Antibody Fv variants against small ribosomal subunit protein uS9

The target was small ribosomal subunit protein uS9: MSTEVIKITKDAIYATGKRKDAVARVWMLKGTGKIFVNGKVFSQYFKRSVHQLAIEKPLTITKSKDIYDIVATVKGGGMSGQAGAVTHGISKALVVTSPDTRKIVKKNKMLTRDSRTVERKKPGQRKARRKFQFSKR

The starting Fv, numbered sequentially along each chain, was: VH: QVQLVQSGAEVKKPGASVKVSCKAFGYTFTKSFIHWVRQAPGQGLEWVGWINPGSGSTRYAQKFQGRVTMTRDTSISTAYMELSRLRSDDTAVYYCARQDLSEPDGLDSWGQGTMVTVSS VL: DIQMTQSPSSVSASVGDRVTIACQASQYIFQFLNWYQQRPGKAPQLLIYAASNLHSGVPSRFSGSGSGTDFTLTINSLQPEDFATYYCQQDVGSVDTFGGGTKLEIK

Here is the predicted structure of the unmutated complex.
Amino acid sequence: MSTEVIKITKDAIYATGKRKDAVARVWMLKGTGKIFVNGKVFSQYFKRSVHQLAIEKPLTITKSKDIYDIVATVKGGGMSGQAGAVTHGISKALVVTSPDTRKIVKKNKMLTRDSRTVERKKPGQRKARRKFQFSKR
Amino acid sequence: QVQLVQSGAEVKKPGASVKVSCKAFGYTFTKSFIHWVRQAPGQGLEWVGWINPGSGSTRYAQKFQGRVTMTRDTSISTAYMELSRLRSDDTAVYYCARQDLSEPDGLDSWGQGTMVTVSS
Amino acid sequence: DIQMTQSPSSVSASVGDRVTIACQASQYIFQFLNWYQQRPGKAPQLLIYAASNLHSGVPSRFSGSGSGTDFTLTINSLQPEDFATYYCQQDVGSVDTFGGGTKLEIK
Repeated sequence: MSTEVIKITKDAIYATGKRKDAVARVWMLKGTGKIFVNGKVFSQYFKRSVHQLAIEKPLTITKSKDIYDIVATVKGGGMSGQAGAVTHGISKALVVTSPDTRKIVKKNKMLTRDSRTVERKKPGQRKARRKFQFSKR
Repeated sequence: QVQLVQSGAEVKKPGASVKVSCKAFGYTFTKSFIHWVRQAPGQGLEWVGWINPGSGSTRYAQKFQGRVTMTRDTSISTAYMELSRLRSDDTAVYYCARQDLSEPDGLDSWGQGTMVTVSS
Repeated sequence: DIQMTQSPSSVSASVGDRVTIACQASQYIFQFLNWYQQRPGKAPQLLIYAASNLHSGVPSRFSGSGSGTDFTLTINSLQPEDFATYYCQQDVGSVDTFGGGTKLEIK
């Protein structure tokens, strides 16, 4: 229907994001909070609210939801991986804007896929193995 | 610099398969997509698909779905395209081309092309 | 799939002329349009990416413009080496498509 145009200018911040098999190309520029993915408004491309919230999270935690427009393309993986890739790309773009923003993004574990590996901890939780008691009193 | 070198020309009969290789030089193979694009004699460019060499993920144009398989061997920086059940209208030059993921650009490096002739 | 329509399909021009080639997308593609030049017997070469950015080493007589659905490639002061076929290509999503090509011939 109506296709609002965002022109990607030379001052746009470019970053790539990755999650599993998905790779996102992200352009971030000063704007009003519009987010486009693969030629569509992001909520039309990612229909599930869990994906939409994930994509918005880096903007929310940096209080940037209404000051940047985002244009992204994403290839590979499924919708969940693609949403993660876009999220990762937005987080990397935000880091470029200021050192303070970098600290916030990093504190919230948005820059590394290692934060997502917490759910992939090794099978079986390690119990405290060094519970030998030395009966010296 | 960046260079894509393809395997030599092939002559095939209808119903056969062909596998074209594309060896990459001068960049980190797993950080770029490899696209395959073909061109029938006297015709325009036709996109066949891409492979992400880092993950092995692929996407094919609908026209080729079920007949094309794209693979890669990261140990020798080589991408492959296999097209099966060949028909005479598959006669074309097949190109591989790189899409650099680190920069916002198009297909910035192309192989020299591999002529595949399917003779009835 | 997004269809890319190029016009004209061919054009005859003389050295020194200005030539404009059009490319139209069947749906909105922002600036995700690339232009390629293919000289006879050669592989295509990237000319312009993201609608208006010259690829490294491309002469400044080439320029690209447009966004959304309507795009143009302009060659100012045509040179003998510019007689080739030109293709546009969209890469907005997971599936790419090329235009049908515009053959630029010497008069």

All structures and effects on binding described here were computed, and none was measured experimentally.

The first design combined F to D at VH position 33, S to K at VH position 55, F to T at VL position 32 and V to Y at VL position 92. It scored below the starting sequence and could not be placed reliably on the target. Originally, VH F33 lay against target V23 and K75, VH S55 against D21, VL V92 against N38, and VL F32 against I8, W27, V71 and T73. Removing two interface rings was a plausible cause, although no change was isolated.

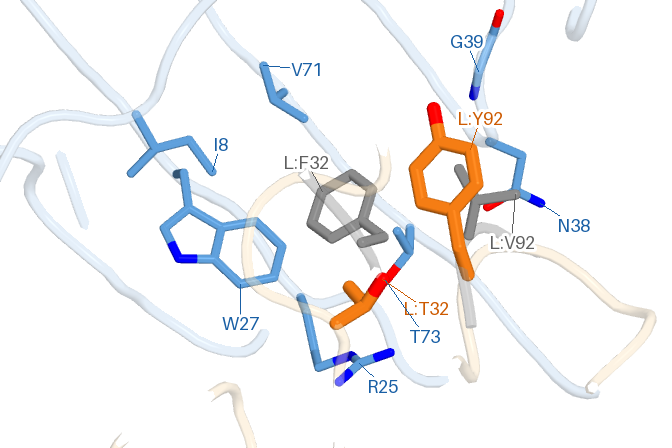
F to T at VL position 32 and V to Y at VL position 92 near target I8, W27 and N38, with old side chains gray, new ones orange and target residues blue. Only one of the repeated predictions is pictured each time, with dashes for its possible hydrogen bonds; a bond that most other predictions lack is treated as absent in the text.

On its own, F to W at VL position 32 was predicted to be deleterious. No dependable binding mode emerged, suggesting that the largely nonpolar patch around target I8 and W27 did not accommodate the larger indole.

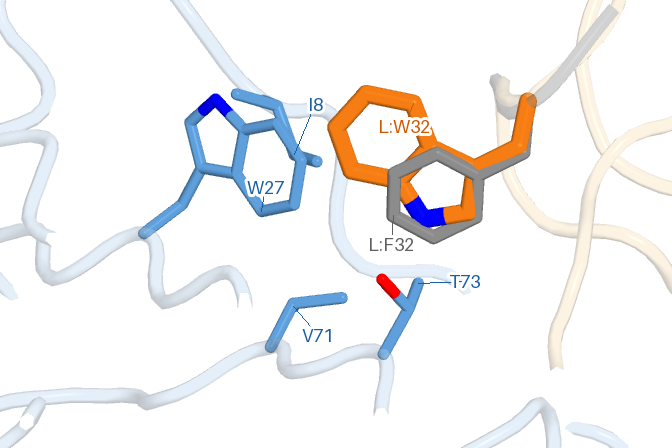
F to W at VL position 32, overlaid on the parent pose beside target I8, W27, V71 and T73.

Pairing S to R at VH position 57 with Q to V at VL position 31 decreased predicted affinity. In the parent sequence, VH S57 touched target D21, while VL Q31 rested on K7 and hydrogen-bonded to the I6 backbone. Valine has no side-chain group for such a bond, and the complex was too uncertain to show whether arginine reached D21.

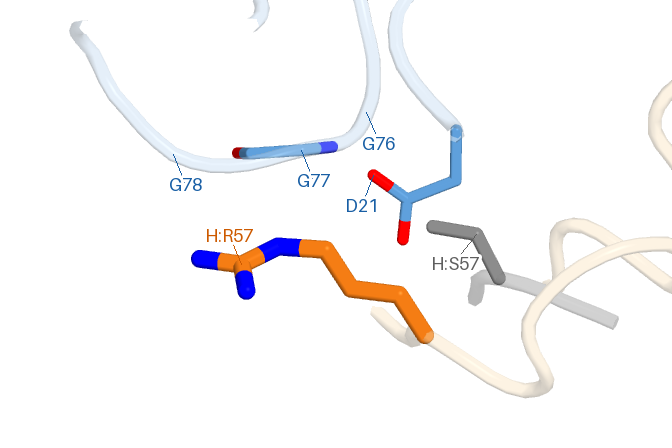
S to R at VH position 57, with target D21, G76 and G77.

S to K at VH position 57 with Q to L at VL position 31 gave a poorer predicted binder, again without a well-defined pose. Both pairs put a long cation near target D21 and removed an amide near I6, so either feature could have been responsible.

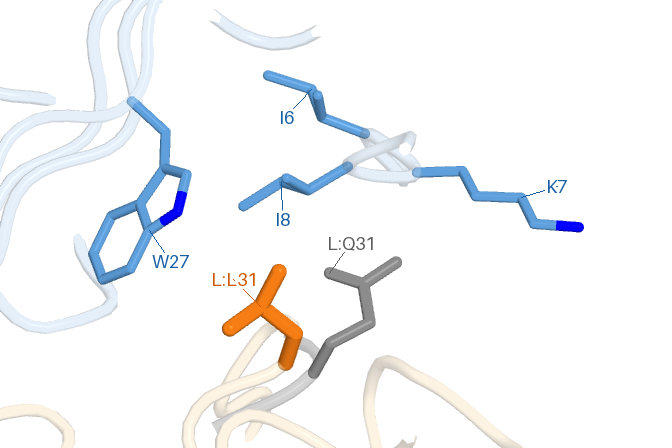
Q to L at VL position 31, with target I6, K7 and I8.

The design carrying W to Q at VH position 50 was expected to be a weaker binder. Tryptophan had covered target K75 and G76, a contact that the smaller, flexible glutamine probably could not reproduce, although its own placement was unresolved.

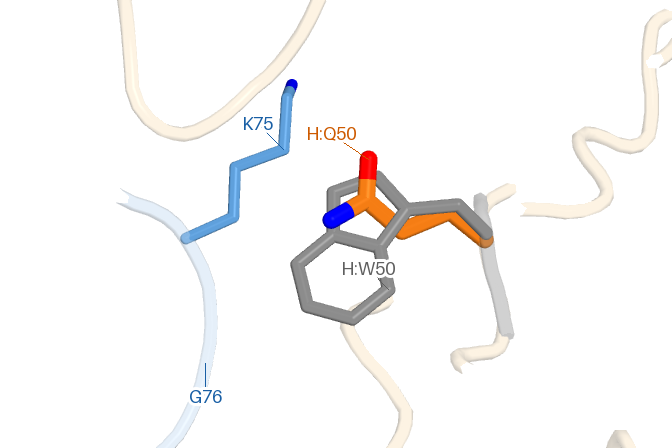
W to Q at VH position 50, overlaid on the parent pose beside target K75 and G76.

Changing S to Y at VL position 94 lowered predicted affinity. Serine had only grazed target N38, V74, K75, G76 and Q82. The tyrosine design yielded no trustworthy complex, perhaps because a bulky, rigid ring fitted this site poorly.

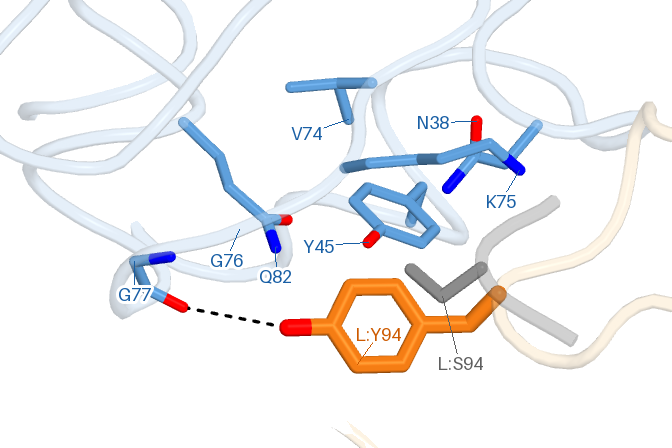
S to Y at VL position 94, with target N38, K75, G76 and Q82.

Changing S to E at VL position 94 greatly increased predicted affinity, and this design became the parent sequence. Where serine had made glancing contacts, glutamate packed against target K75 and hydrogen-bonded to Q82 and the G76 backbone. Its flexible chain appeared to deliver hydrogen-bond acceptors to partners beyond the reach of serine, without the bulk of tyrosine.

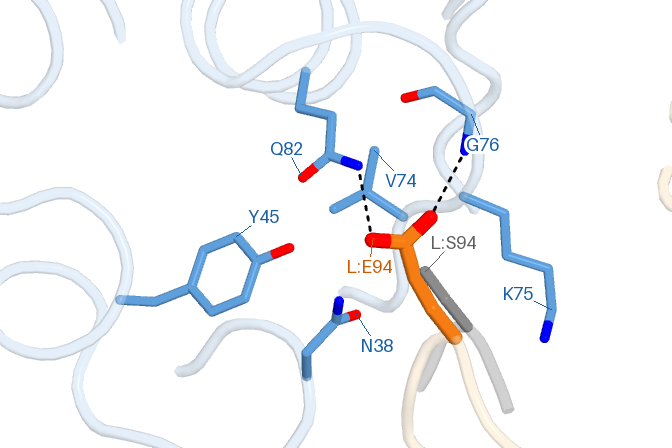
S to E at VL position 94, with target K75, G76 and Q82.

Together, S to D at VH position 102 and G to N at VL position 93 were predicted to be beneficial, and both were kept. VL N93 settled against target N38, which glycine had only brushed, whereas VH D102, like the serine before it, scarcely met Y14. The salt bridge from VL D96 to target K75 was lost. The added packing pointed toward asparagine, but the two contributions were not separated.

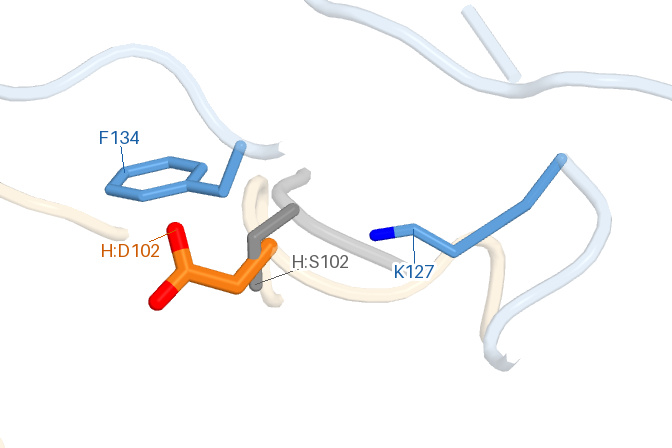
S to D at VH position 102 with target K127 and F134, the earlier binder overlaid on the new pose.

A design with D to I at VL position 91 scored below the parent sequence. The aspartate, salt-bridged to target R25 in the starting model, by now made only marginal contact with R25 and T73. Isoleucine retained just the faint T73 contact, and VL D96 regained its bridge to K75. These contacts explained little, though losing a negative charge near R25 may have mattered.

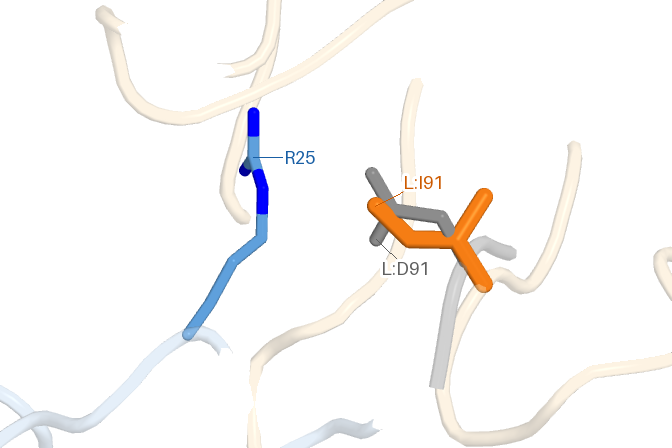
D to I at VL position 91, with target R25.

Q to D at VH position 99 produced a better predicted binder and was carried forward. Glutamine had hydrogen-bonded to target K75, whereas aspartate formed salt bridges with both R25 and K75. VH P104 also gained contact with R25. A carboxylate seemed well suited here because it could engage basic side chains from two target strands at once.

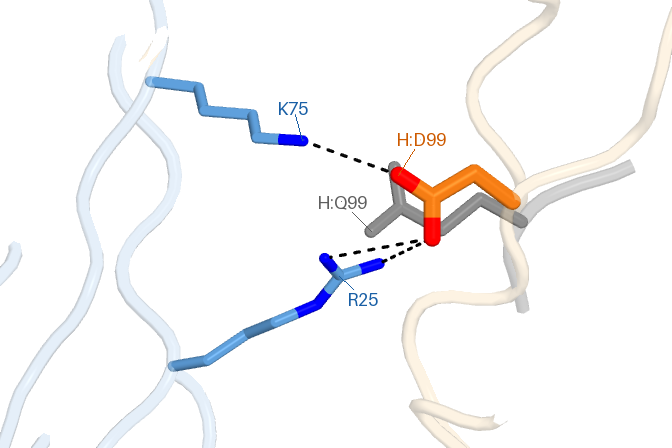
Q to D at VH position 99, with target R25 and K75.

The next design combined three VH changes, P to D at position 53, S to L at position 55 and D to T at position 100, with F to I at VL position 32. It was expected to be a much weaker binder. VL I32 still reached target I8 and W27 but no longer V71 or T73. The backbone hydrogen bond between VH position 100 and target R25 disappeared, as did the packing of VH P104 on R25. VH position 53 stayed clear of the target, and position 55 stayed against D21. New salt bridges from VL D91 to R25 and K75 evidently did not compensate, though the loss could not be assigned to one change.

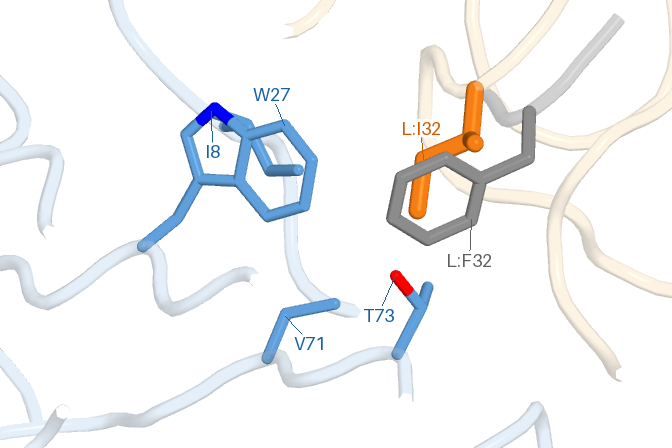
F to I at VL position 32, with target I8, W27, V71 and T73.

G to S at VH position 54 was predicted to be neutral and was not retained. Neither residue made sustained contact with the target, consistent with a position tolerant of a small side chain.

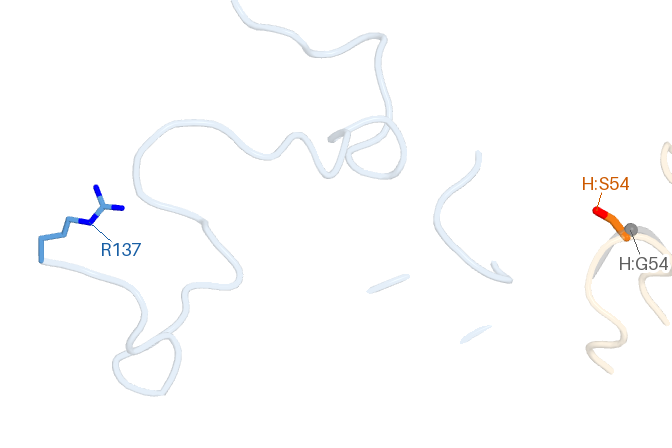
G to S at VH position 54, with target R137.

With D to T at VH position 102 and F to V at VL position 32, predicted affinity decreased sharply. VH T102 remained at the fringe of target Y14, but VL V32 lost I8, W27 and V71 and hardly reached T73. VH P104 also left R25, while a backbone hydrogen bond linked VH E103 to R25 and VL D91 bridged to K75. Loss of the phenyl ring was the likelier cause, since a short, branched side chain could not span the same patch, although it was not tested alone.

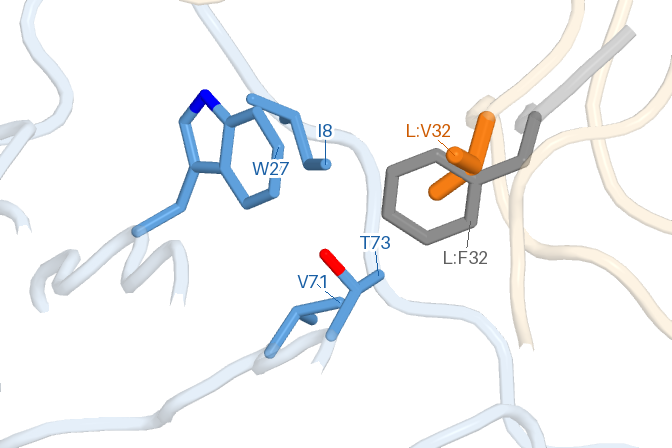
F to V at VL position 32, with target I8, W27, V71 and T73.

P to I at VH position 104 was predicted to be deleterious. Proline had nestled against target Y14, R25 and W27, and isoleucine preserved only the two aromatic contacts. The compact proline ring may have fitted better, or its restricted backbone may have held CDR-H3 in a favorable shape.

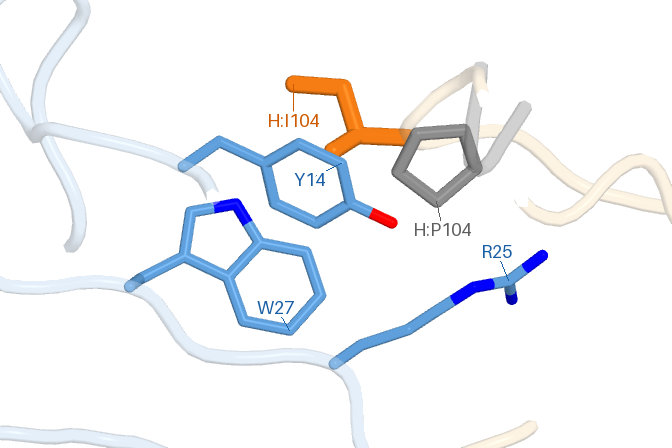
P to I at VH position 104, with target Y14, R25 and W27.

Another design joined D to R at VH position 105 with three VL changes, F to L at position 30, Q to N at position 31 and H to Y at position 55. It scored above the parent sequence and replaced it. VL L30 kept the contacts of phenylalanine with target I6, F36, G39 and V71. VL N31, like glutamine in the parent sequence, lay against K7 and I8 and hydrogen-bonded to the I8 backbone. VH position 105 and VL position 55 had no persistent target contact before or after. The gains appeared elsewhere: VH D99 added a backbone hydrogen bond with target R25, VH L101 packed against R25, and VL Y28 bonded to the I6 backbone. A subtle reseating of the loops was plausible, but no single change could be credited.

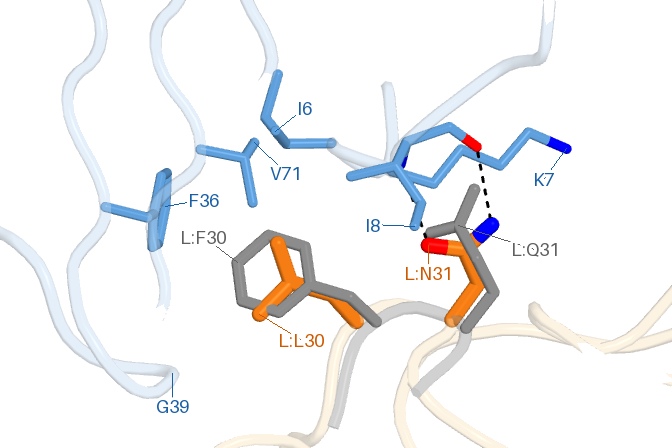
F to L at VL position 30 and Q to N at VL position 31, with target I6, K7, I8, F36 and V71.

D to Y at VH position 99 gave a poorer predicted binder. Tyrosine packed against target R25 and hydrogen-bonded to it, but could not form the salt bridges to R25 and K75. VH D100 and P104 also lost their R25 contacts and VH F33 left V23, although VL N93 gained a backbone hydrogen bond with K75. Both the missing charge and the added bulk probably contributed.

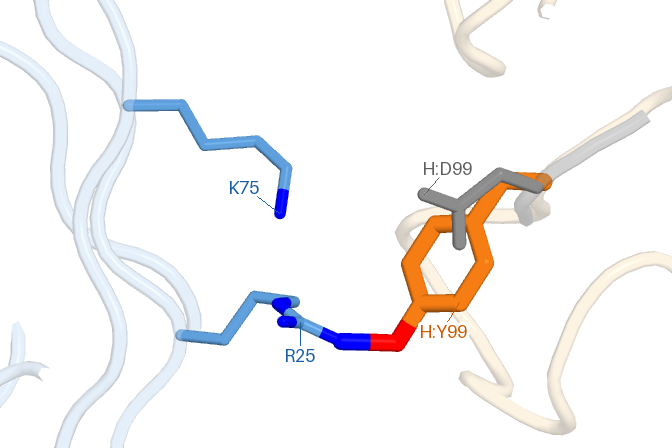
D to Y at VH position 99, with target R25 and K75.

The best design overall carried D99, D102 and R105 in VH and L30, N31, Y55, N93 and E94 in VL. Its interface was modelled with confidence, and it was expected to be a much stronger binder than the starting Fv. Its sequence was: VH: QVQLVQSGAEVKKPGASVKVSCKAFGYTFTKSFIHWVRQAPGQGLEWVGWINPGSGSTRYAQKFQGRVTMTRDTSISTAYMELSRLRSDDTAVYYCARDDLDEPRGLDSWGQGTMVTVSS VL: DIQMTQSPSSVSASVGDRVTIACQASQYILNFLNWYQQRPGKAPQLLIYAASNLYSGVPSRFSGSGSGTDFTLTINSLQPEDFATYYCQQDVNEVDTFGGGTKLEIK

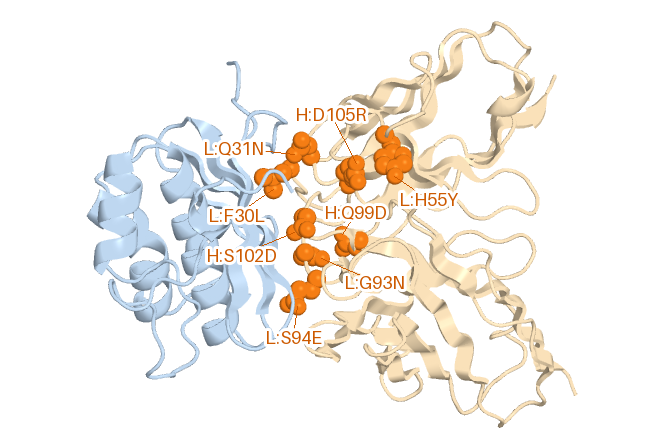
The whole final complex, with the target pale blue, the binder pale orange and side chains that differ from the start as orange spheres.

Overall, the predictions favored well-placed carboxylates around target R25 and K75. The clearest support was for glutamate at VL position 94, which also reached target G76 and Q82, and aspartate at VH position 99, which paired with both basic residues. Around these, the preferred models packed VH F33 and W50 against target K75, VH L101 against V23 and R25, VH P104 against Y14, R25 and W27, and VL F32 across I8, W27, V71 and T73. Leucine at VL position 30 and an amide at VL position 31 suited the target's N-terminal segment, although that evidence came only from combined changes.

The predictions disfavored tyrosine at VL position 94 or VH position 99, isoleucine in place of VL D91 or VH P104, and glutamine in place of VH W50. Every design that replaced VL F32, whether with a larger or a smaller side chain, scored below its parent sequence, even when new salt bridges formed elsewhere.